# A minibinder for D,D-heptose 1,7-bisphosphate phosphatase

The starting design was a helical minibinder of 75 residues, set against a loop-rich patch of bacterial D,D-heptose 1,7-bisphosphate phosphatase. All structures and binding outcomes described here were computed, and none was measured.

Target sequence: MKNKALFLDRDGTINVDYAYVYKTEDFKFVDGIVELCQKAQEKGYKIIVITNQSGVERGYYTFDDMNNFNEFMKSEFEKSGVKITDIYCCPYLEHPDRKPAPGMFIRAGKEHNIDMKNSVSTGDKKRDIDAARASGIVKNFLFSDKEEADYQTVKKLTDIIQYL

Starting binder sequence: MDYDRLSNREQVYLYIEYVFERIRREARRRGSRRARRRARAAEEELFALGRRAAETRDVRAFRAAADRLLARFRR

Folding the sequences together gives this model.
Amino acid sequence: MKNKALFLDRDGTINVDYAYVYKTEDFKFVDGIVELCQKAQEKGYKIIVITNQSGVERGYYTFDDMNNFNEFMKSEFEKSGVKITDIYCCPYLEHPDRKPAPGMFIRAGKEHNIDMKNSVSTGDKKRDIDAARASGIVKNFLFSDKEEADYQTVKKLTDIIQYL
Amino acid sequence: MDYDRLSNREQVYLYIEYVFERIRREARRRGSRRARRRARAAEEELFALGRRAAETRDVRAFRAAADRLLARFRR
């Protein structure tokens, strides 16, 4: 029996995107993300994070900086009863894992036995949606203030709850 | 071509990359421990400028401040 997942981008979807964020003191939840995750978890969705982190290869922060930020993010979610199942990072500028390529989504699907077509994704960039689509997810929501052709757009993350 | 013009956030990302590279190039040219410490401090300030740009949504002010930072670092 396969699991369902809510797949999330990190920067700009979970935490406010201050560009190359790596310090825990700069962590701030985006409005609505905790409620979205709580509702998804209540409905049996696993919560899985898929993030490009090229700041590591660029030398802006270390792999340890990235891992520490991700562990802090998990602990912040736990304060609200949300369990992050796993976090997939691509620290490289060119790699089959780097979104819009679907490698991280596909690997998560295999490792966690995910029914991709009955799962949900959201991210604030077109490449998040493109990677999710290429992995077989059909419910993909671009979190944006403006409508984009060829994308299902939400202006509030809590608008996704109706599709869970 | 299907590209939209770069968003404000994309512009901030690219300008951080541009300024960061020039700070590191200058620090390597000087080669001293002091130059490396000054470079790290400048990099911290650059990321702080990016944080302010995200909060204010003012890319033009960000670029001007980043240019002043780079100029100060090079002196």

The binder's first helix lay across the target's Asp17, Ala19 and Tyr20 and reached Arg58, Gly59 and Tyr60. Its second helix met the target's Tyr18, Tyr22, Lys23 and Asp26. Of these target residues, Asp26 and Arg58 sat in helices and the rest in loops. Each design below carried one or more replacements in the binder and was compared with the template, meaning the best design up to that point.

1. Arg24 to His replaced a first-helix residue that hydrogen-bonded to the backbone of the target's Gly59. Predicted binding was greatly reduced, and the starting design remained the template. No reliable binding arrangement emerged. Histidine is shorter than arginine and mostly uncharged, so it may have been unable to reach and hold that backbone.

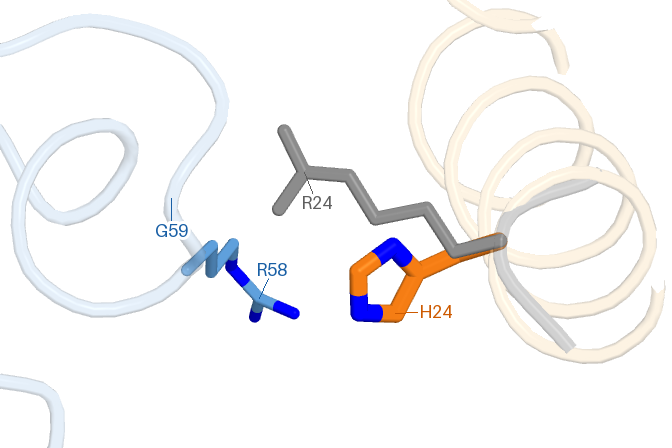
Arg24 to His, overlaid on the template's pose near the target's Arg58 and Gly59, with the old side chain gray, the new one orange and target residues blue. The close-ups each come from a single predicted structure, whose polar contacts are dashed; the discussion ignores those that don't recur across predictions.

2. Glu17 to Ser was combined with Arg51 to Tyr. The binder's Glu17 had formed a salt bridge with the target's Arg58, hydrogen-bonded to Tyr20 and rested against Tyr60. Arg51, on the second helix, had paired with the target's Asp26 and touched Tyr18. Predicted affinity was far lower, so both replacements were dropped. The complex could not be modelled with confidence. Each replacement removed a charged partner for the target, and either could have been responsible.

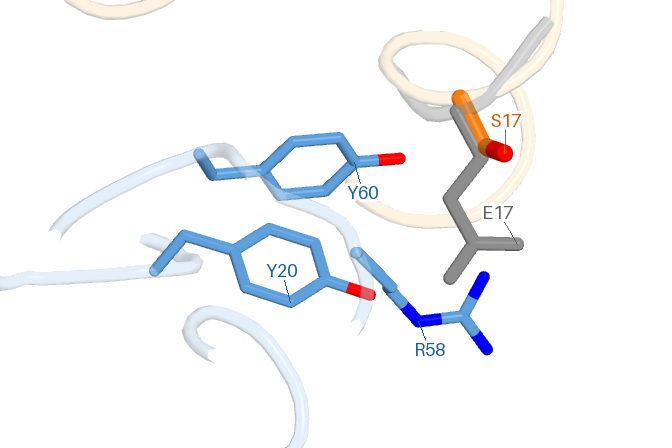
Glu17 to Ser, overlaid on the template's pose beside the target's Tyr20, Arg58 and Tyr60.

3. Phe20 to Met changed a first-helix side chain that lay against the target's Tyr60. This improved predicted binding, and the design became the template. Methionine kept the contact, and the binder's Arg24 now leaned on Tyr60 too. A flexible nonpolar chain may have fitted around the tyrosine more easily than a rigid ring, leaving room for its neighbor.

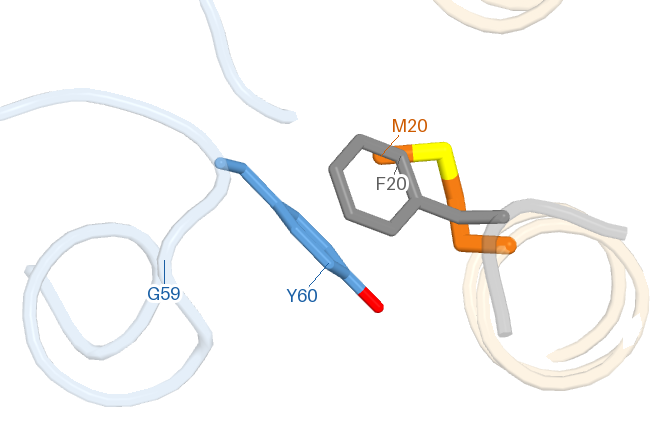
Phe20 to Met with the target's Gly59 and Tyr60.

4. Val12 to Phe and Tyr13 to Glu altered adjacent positions on the first helix. Val12 had only grazed the target's Ala19, whereas Tyr13 had hydrogen-bonded to the target's Asp17 and covered Ala19 and Tyr20. Predicted binding was sharply reduced, and the template stood. The prediction gave no dependable placement. Glutamate could have been repelled by Asp17, or phenylalanine could have crowded the interface, but this design could not separate the two.

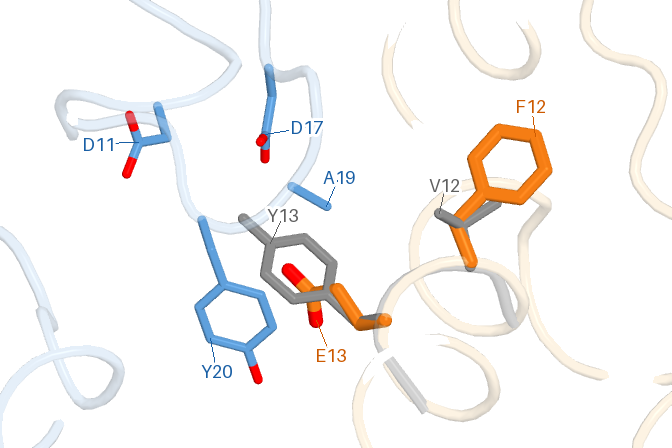
Tyr13 to Glu and Val12 to Phe near the target's Asp11, Asp17, Ala19 and Tyr20.

5. Tyr13 to Thr, Glu17 to Pro and Arg24 to His all fell on the first helix. Tyr13 had bonded to the target's Asp17 and Glu17 to its Tyr20 and Arg58, while Arg24 now held the backbone of Arg58 and Gly59. The result was a much lower predicted affinity, and nothing was carried forward. No credible complex was found. All these polar contacts were put at risk together, and proline, which lacks a backbone NH, may also have distorted the helix.

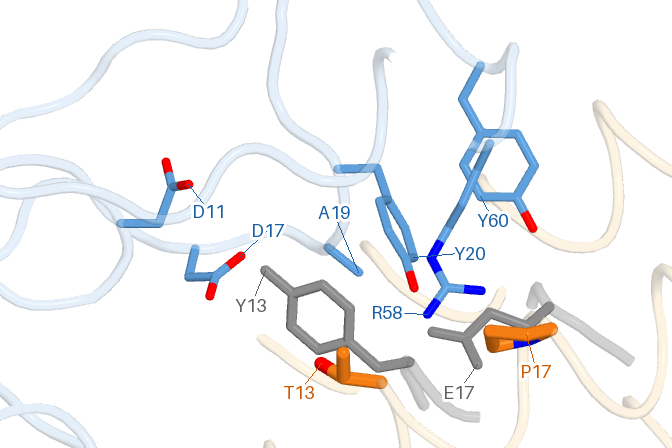
Glu17 to Pro and Tyr13 to Thr with the target's Asp11, Asp17, Ala19, Tyr20, Arg58 and Tyr60.

6. Tyr13 to Arg exchanged the ring that touched the target's Asp17, Ala19 and Tyr20 for a positive side chain. Predicted binding was greatly reduced, and the design was set aside. Arginine did form a salt bridge with Asp17 and still touched Tyr20, but it lost Ala19. The binder's Arg9 already paired with Asp17 in this template, so another positive charge may have brought more repulsion than benefit.

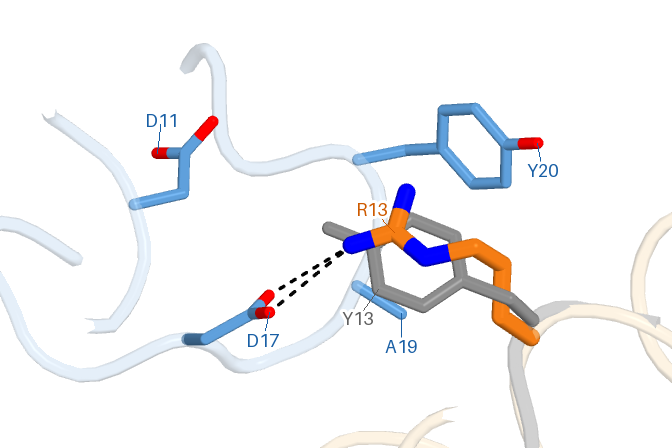
Tyr13 to Arg beside the target's Asp11, Asp17, Ala19 and Tyr20.

7. Glu17 to Tyr was made alone, at the position that bridged the target's Tyr20 and Arg58 and touched Tyr60. Predicted affinity was far lower, leaving the template as it was. The binder's position became uncertain. A bulky neutral ring could not supply the salt bridge to Arg58, and it may also have fitted poorly between the target's tyrosines.

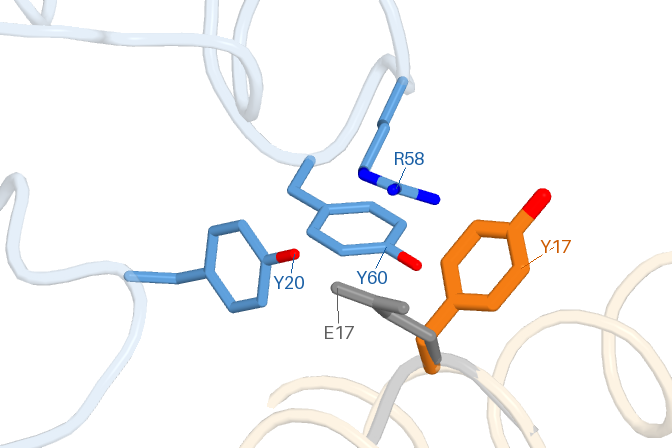
Glu17 to Tyr, overlaid on the template's pose among the target's Tyr20, Arg58 and Tyr60.

8. Gly50 to Ser came with Ala71 to Arg. Gly50, on the second helix, had just brushed the target's Tyr18, and Ala71, on the third, had made no lasting contact. Predicted binding improved, and both replacements entered the template. Ser50 hydrogen-bonded to the backbone of Tyr18, while Arg71 stayed clear of the target. The binder's Glu44 lost a hydrogen bond to the target's Tyr22. Serine's new bond was the likelier source of the gain, although the replacements were never tested apart.

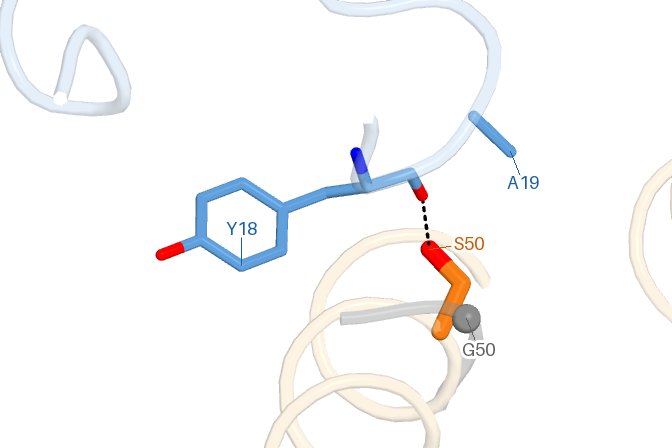
Gly50 to Ser next to the target's Tyr18 and Ala19.

9. Ile16 to Phe and Phe47 to Arg changed the first and second helices, respectively. Ile16 had rested on the target's Tyr20, and Phe47 in this template touched Tyr20 and Tyr22. The pair gave a higher predicted affinity and was adopted. Phe16 spread over the target's Ala19, Tyr20 and Tyr60. Arg47 lay along Tyr22 and hydrogen-bonded to the backbone of Tyr20 and Tyr60. The binder's Glu21 also gained a hydrogen bond and packing with Tyr60, though Arg24 let go of the Arg58 backbone. Broader aromatic packing and new bonds to exposed loop backbone could both have helped.

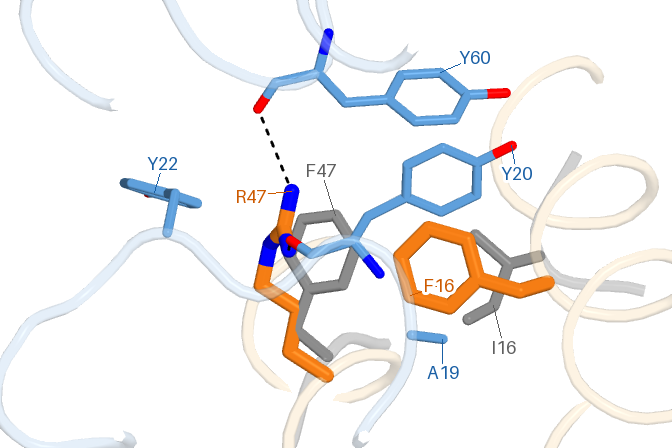
Phe47 to Arg and Ile16 to Phe with the target's Ala19, Tyr20, Tyr22 and Tyr60.

10. Asn8 to Leu, Arg9 to Ser and Ala54 to Ile were made together. Asn8 had no regular contact with the target. Arg9 had formed salt bridges with the target's Asp17 and Asp124 but sat near the like-charged Lys125, and Ala54 had touched Tyr18. Predicted binding was improved, making this the new template. Leu8 remained out of contact, and Ser9 only skimmed Asp17 and Lys125. Ile54 lay against Tyr18, now joined by the binder's Glu55. Fuller coverage of Tyr18 or relief of repulsion from Lys125 may have outweighed the lost salt bridges.

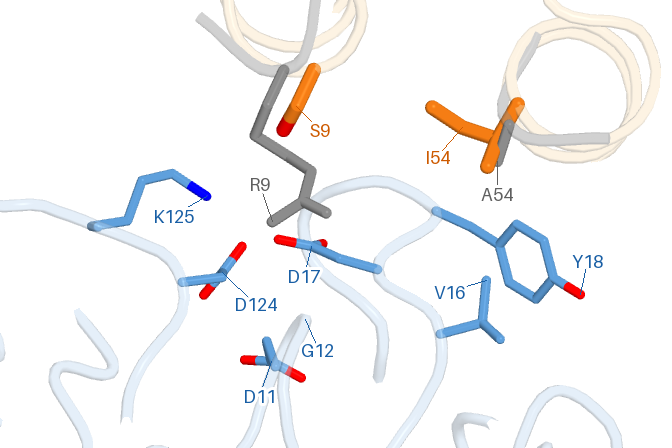
Arg9 to Ser and Ala54 to Ile with the target's Asp11, Gly12, Val16, Asp17, Tyr18, Asp124 and Lys125.

11. Tyr13 to Lys again replaced the residue that bonded to the target's Asp17 and covered Ala19 and Tyr20. Predicted binding was essentially unchanged, and the template kept its tyrosine. Lysine formed a salt bridge with Asp17 and touched Tyr20, and the binder's Ser9 gained a hydrogen bond to Asp17. These gains may have been offset by the loss of Ala19 packing and by the positive charge now close to the target's Lys125.

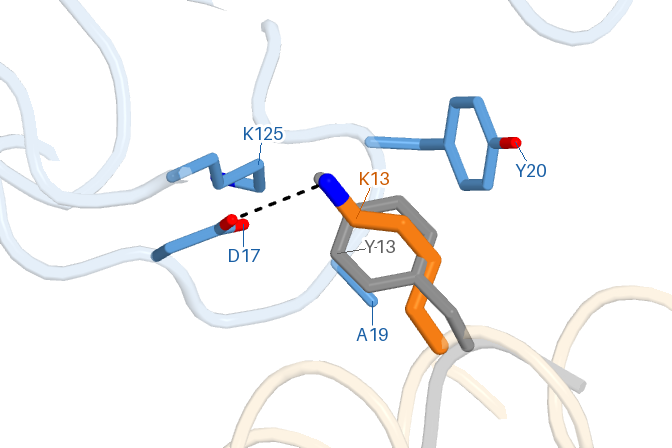
Tyr13 to Lys near the target's Asp17, Ala19, Tyr20 and Lys125.

12. Glu17 to Gln was paired with Ile54 to Ser. Glu17 had held the target's Tyr20 and Arg58, and Ile54 had covered Tyr18. Predicted affinity was much lower, and neither replacement was kept. No trustworthy arrangement was obtained. Glutamine has nearly the shape of glutamate without its charge, which suggested that the salt bridge mattered, but serine's smaller nonpolar surface could also have contributed.

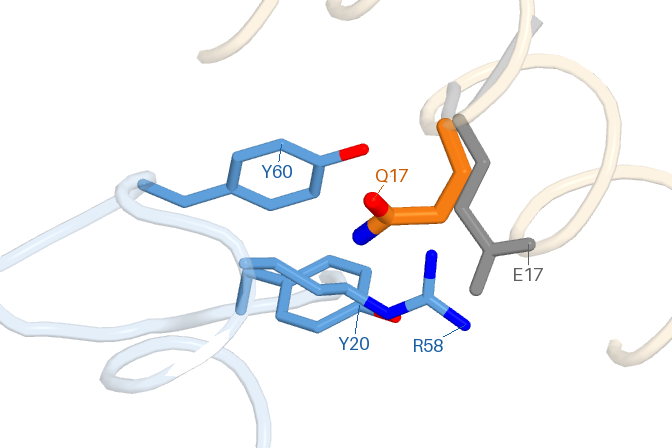
Glu17 to Gln, overlaid on the template's pose with the target's Tyr20, Arg58 and Tyr60.

13. Glu17 to His was a single replacement of the same partner of the target's Tyr20 and Arg58. It greatly reduced predicted binding and was discarded. Histidine touched Arg58 and hydrogen-bonded to both Arg58 and Tyr60, but the salt bridge and the contacts with Tyr20 were gone. Neutral hydrogen bonds apparently could not stand in for a carboxylate here, in keeping with the other designs that removed it.

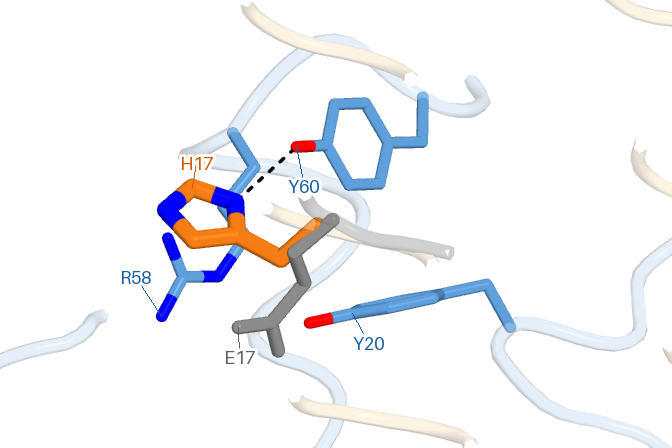
Glu17 to His beside the target's Tyr20, Arg58 and Tyr60.

14. Glu43 to Val changed a second-helix residue with no persistent target contact. The design left predicted binding about the same, and the template was retained. Valine made no lasting contact either, so the position probably had little bearing on the interface.

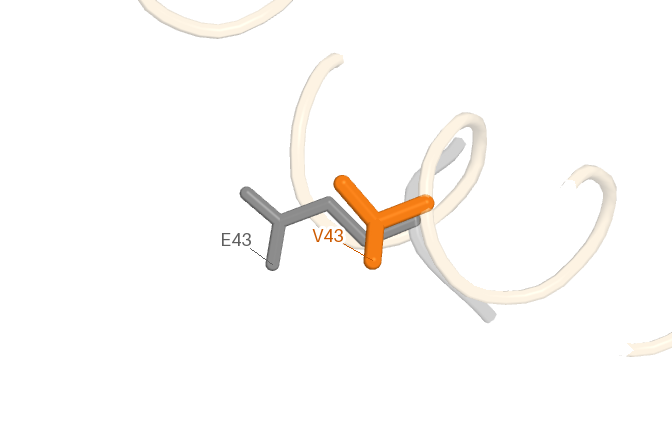
Glu43 to Val, with no target residue near enough to be drawn.

15. Tyr13 to Phe removed only the hydroxyl from the side chain that bonded to the target's Asp17 and touched Ala19 and Tyr20. Predicted affinity was far lower, so tyrosine stayed. The ring still met Asp17 and Ala19, but the hydrogen bond and the Tyr20 contact disappeared. Since lysine had been tolerated in this template, a polar partner for Asp17 seemed to matter more than an aromatic ring.

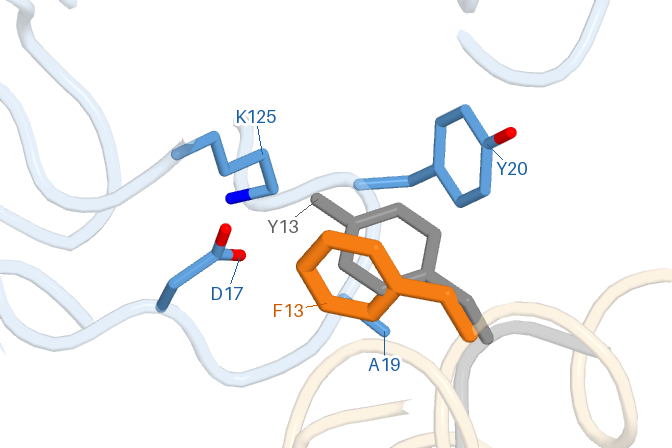
Tyr13 to Phe with the target's Asp17, Ala19, Tyr20 and Lys125.

16. Tyr13 to Arg was repeated in the current template, where tyrosine still contacted the target's Asp17, Ala19 and Tyr20. This time predicted binding was roughly unchanged, and the replacement was not adopted. Arginine paired with Asp17 and touched Tyr20 just as in design 6, so its own contacts did not explain the difference. The absence of the binder's Arg9 may have made the charge easier to accept, although several other positions had also changed.

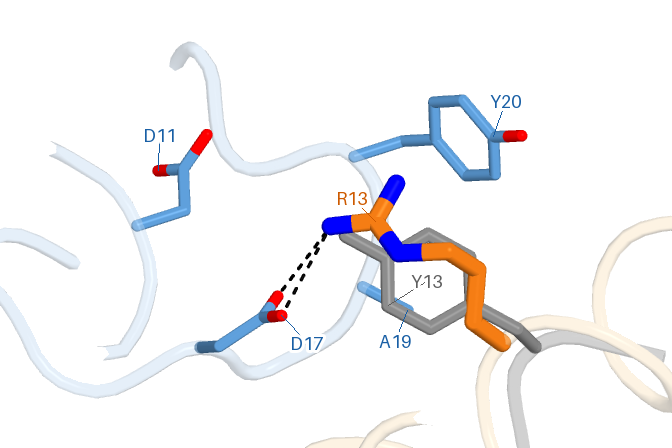
Tyr13 to Arg near the target's Asp11, Asp17, Ala19 and Tyr20.

17. Arg47 to Tyr and Glu55 to Lys both fell on the second helix. Arg47 had bonded to the backbone of the target's Tyr20 and Tyr60 and lain along Tyr22. Glu55 had touched the target's Tyr18 and hydrogen-bonded to it. Predicted binding was strongly reduced, and the template was kept. The binder could not be placed reliably. Tyrosine probably could not reproduce arginine's backbone bonds, and lysine could not accept a hydrogen bond as glutamate can, but their shares of the loss remained unknown.

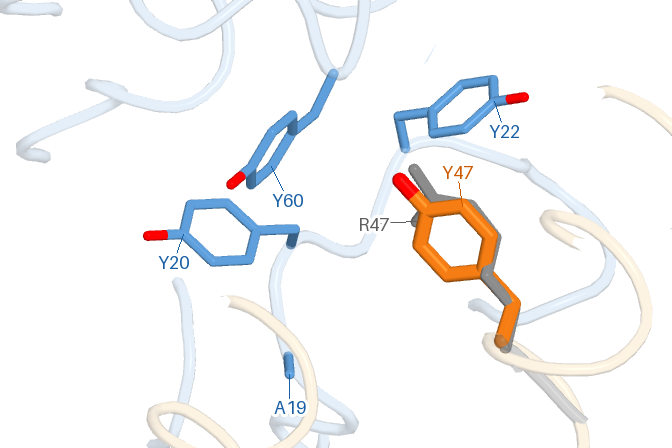
Arg47 to Tyr, overlaid on the template's pose with the target's Ala19, Tyr20, Tyr22 and Tyr60.

The best design overall was design 10, with a confidently modelled interface and a far higher predicted affinity than the start. It carried Asn8 to Leu, Arg9 to Ser, Ile16 to Phe, Phe20 to Met, Phe47 to Arg, Gly50 to Ser, Ala54 to Ile and Ala71 to Arg.

Final binder sequence: MDYDRLSLSEQVYLYFEYVMERIRREARRRGSRRARRRARAAEEELRALSRRAIETRDVRAFRAAADRLLRRFRR

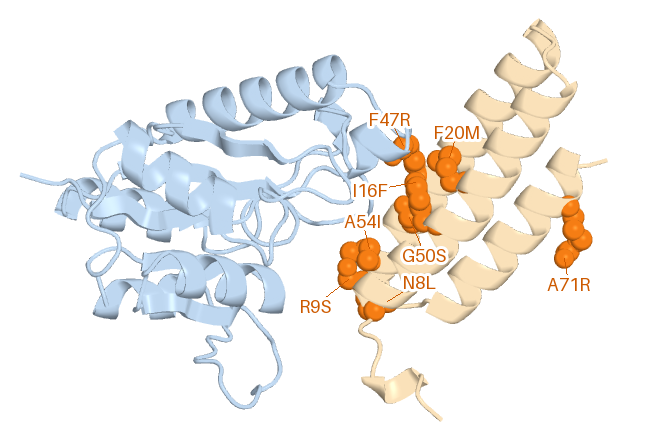
The whole final complex, with the target pale blue, the binder pale orange and side chains that differ from the start shown as orange spheres.

On the binder's first helix, the predictions favored Glu17 to link the target's Arg58 and Tyr20, and Arg24 to reach the Gly59 backbone. Position 13 needed a long hydrogen-bond donor for the target's Asp17. Tyrosine served throughout, while lysine and arginine only matched it in the later template. Nonpolar packing around the target's Tyr20 and Tyr60 came from Phe16 and the flexible Met20, with Glu21 bonding to Tyr60.

On the second helix, the favored design used Arg47 and Ser50 to bond to the target's loop backbone, Ile54 and Glu55 to cover Tyr18, and Glu44 and Arg51 to pair with the target's Lys23 and Asp26. Support for each of these was less direct, since none was changed alone.

The predictions argued against removing the binder's negative charge at position 17, putting histidine at 24, leaving position 13 without a donor, or having arginine at both 9 and 13. Overall, they favored a binder that packed against the target's tyrosines while giving its charged side chains and exposed backbone well-placed polar partners.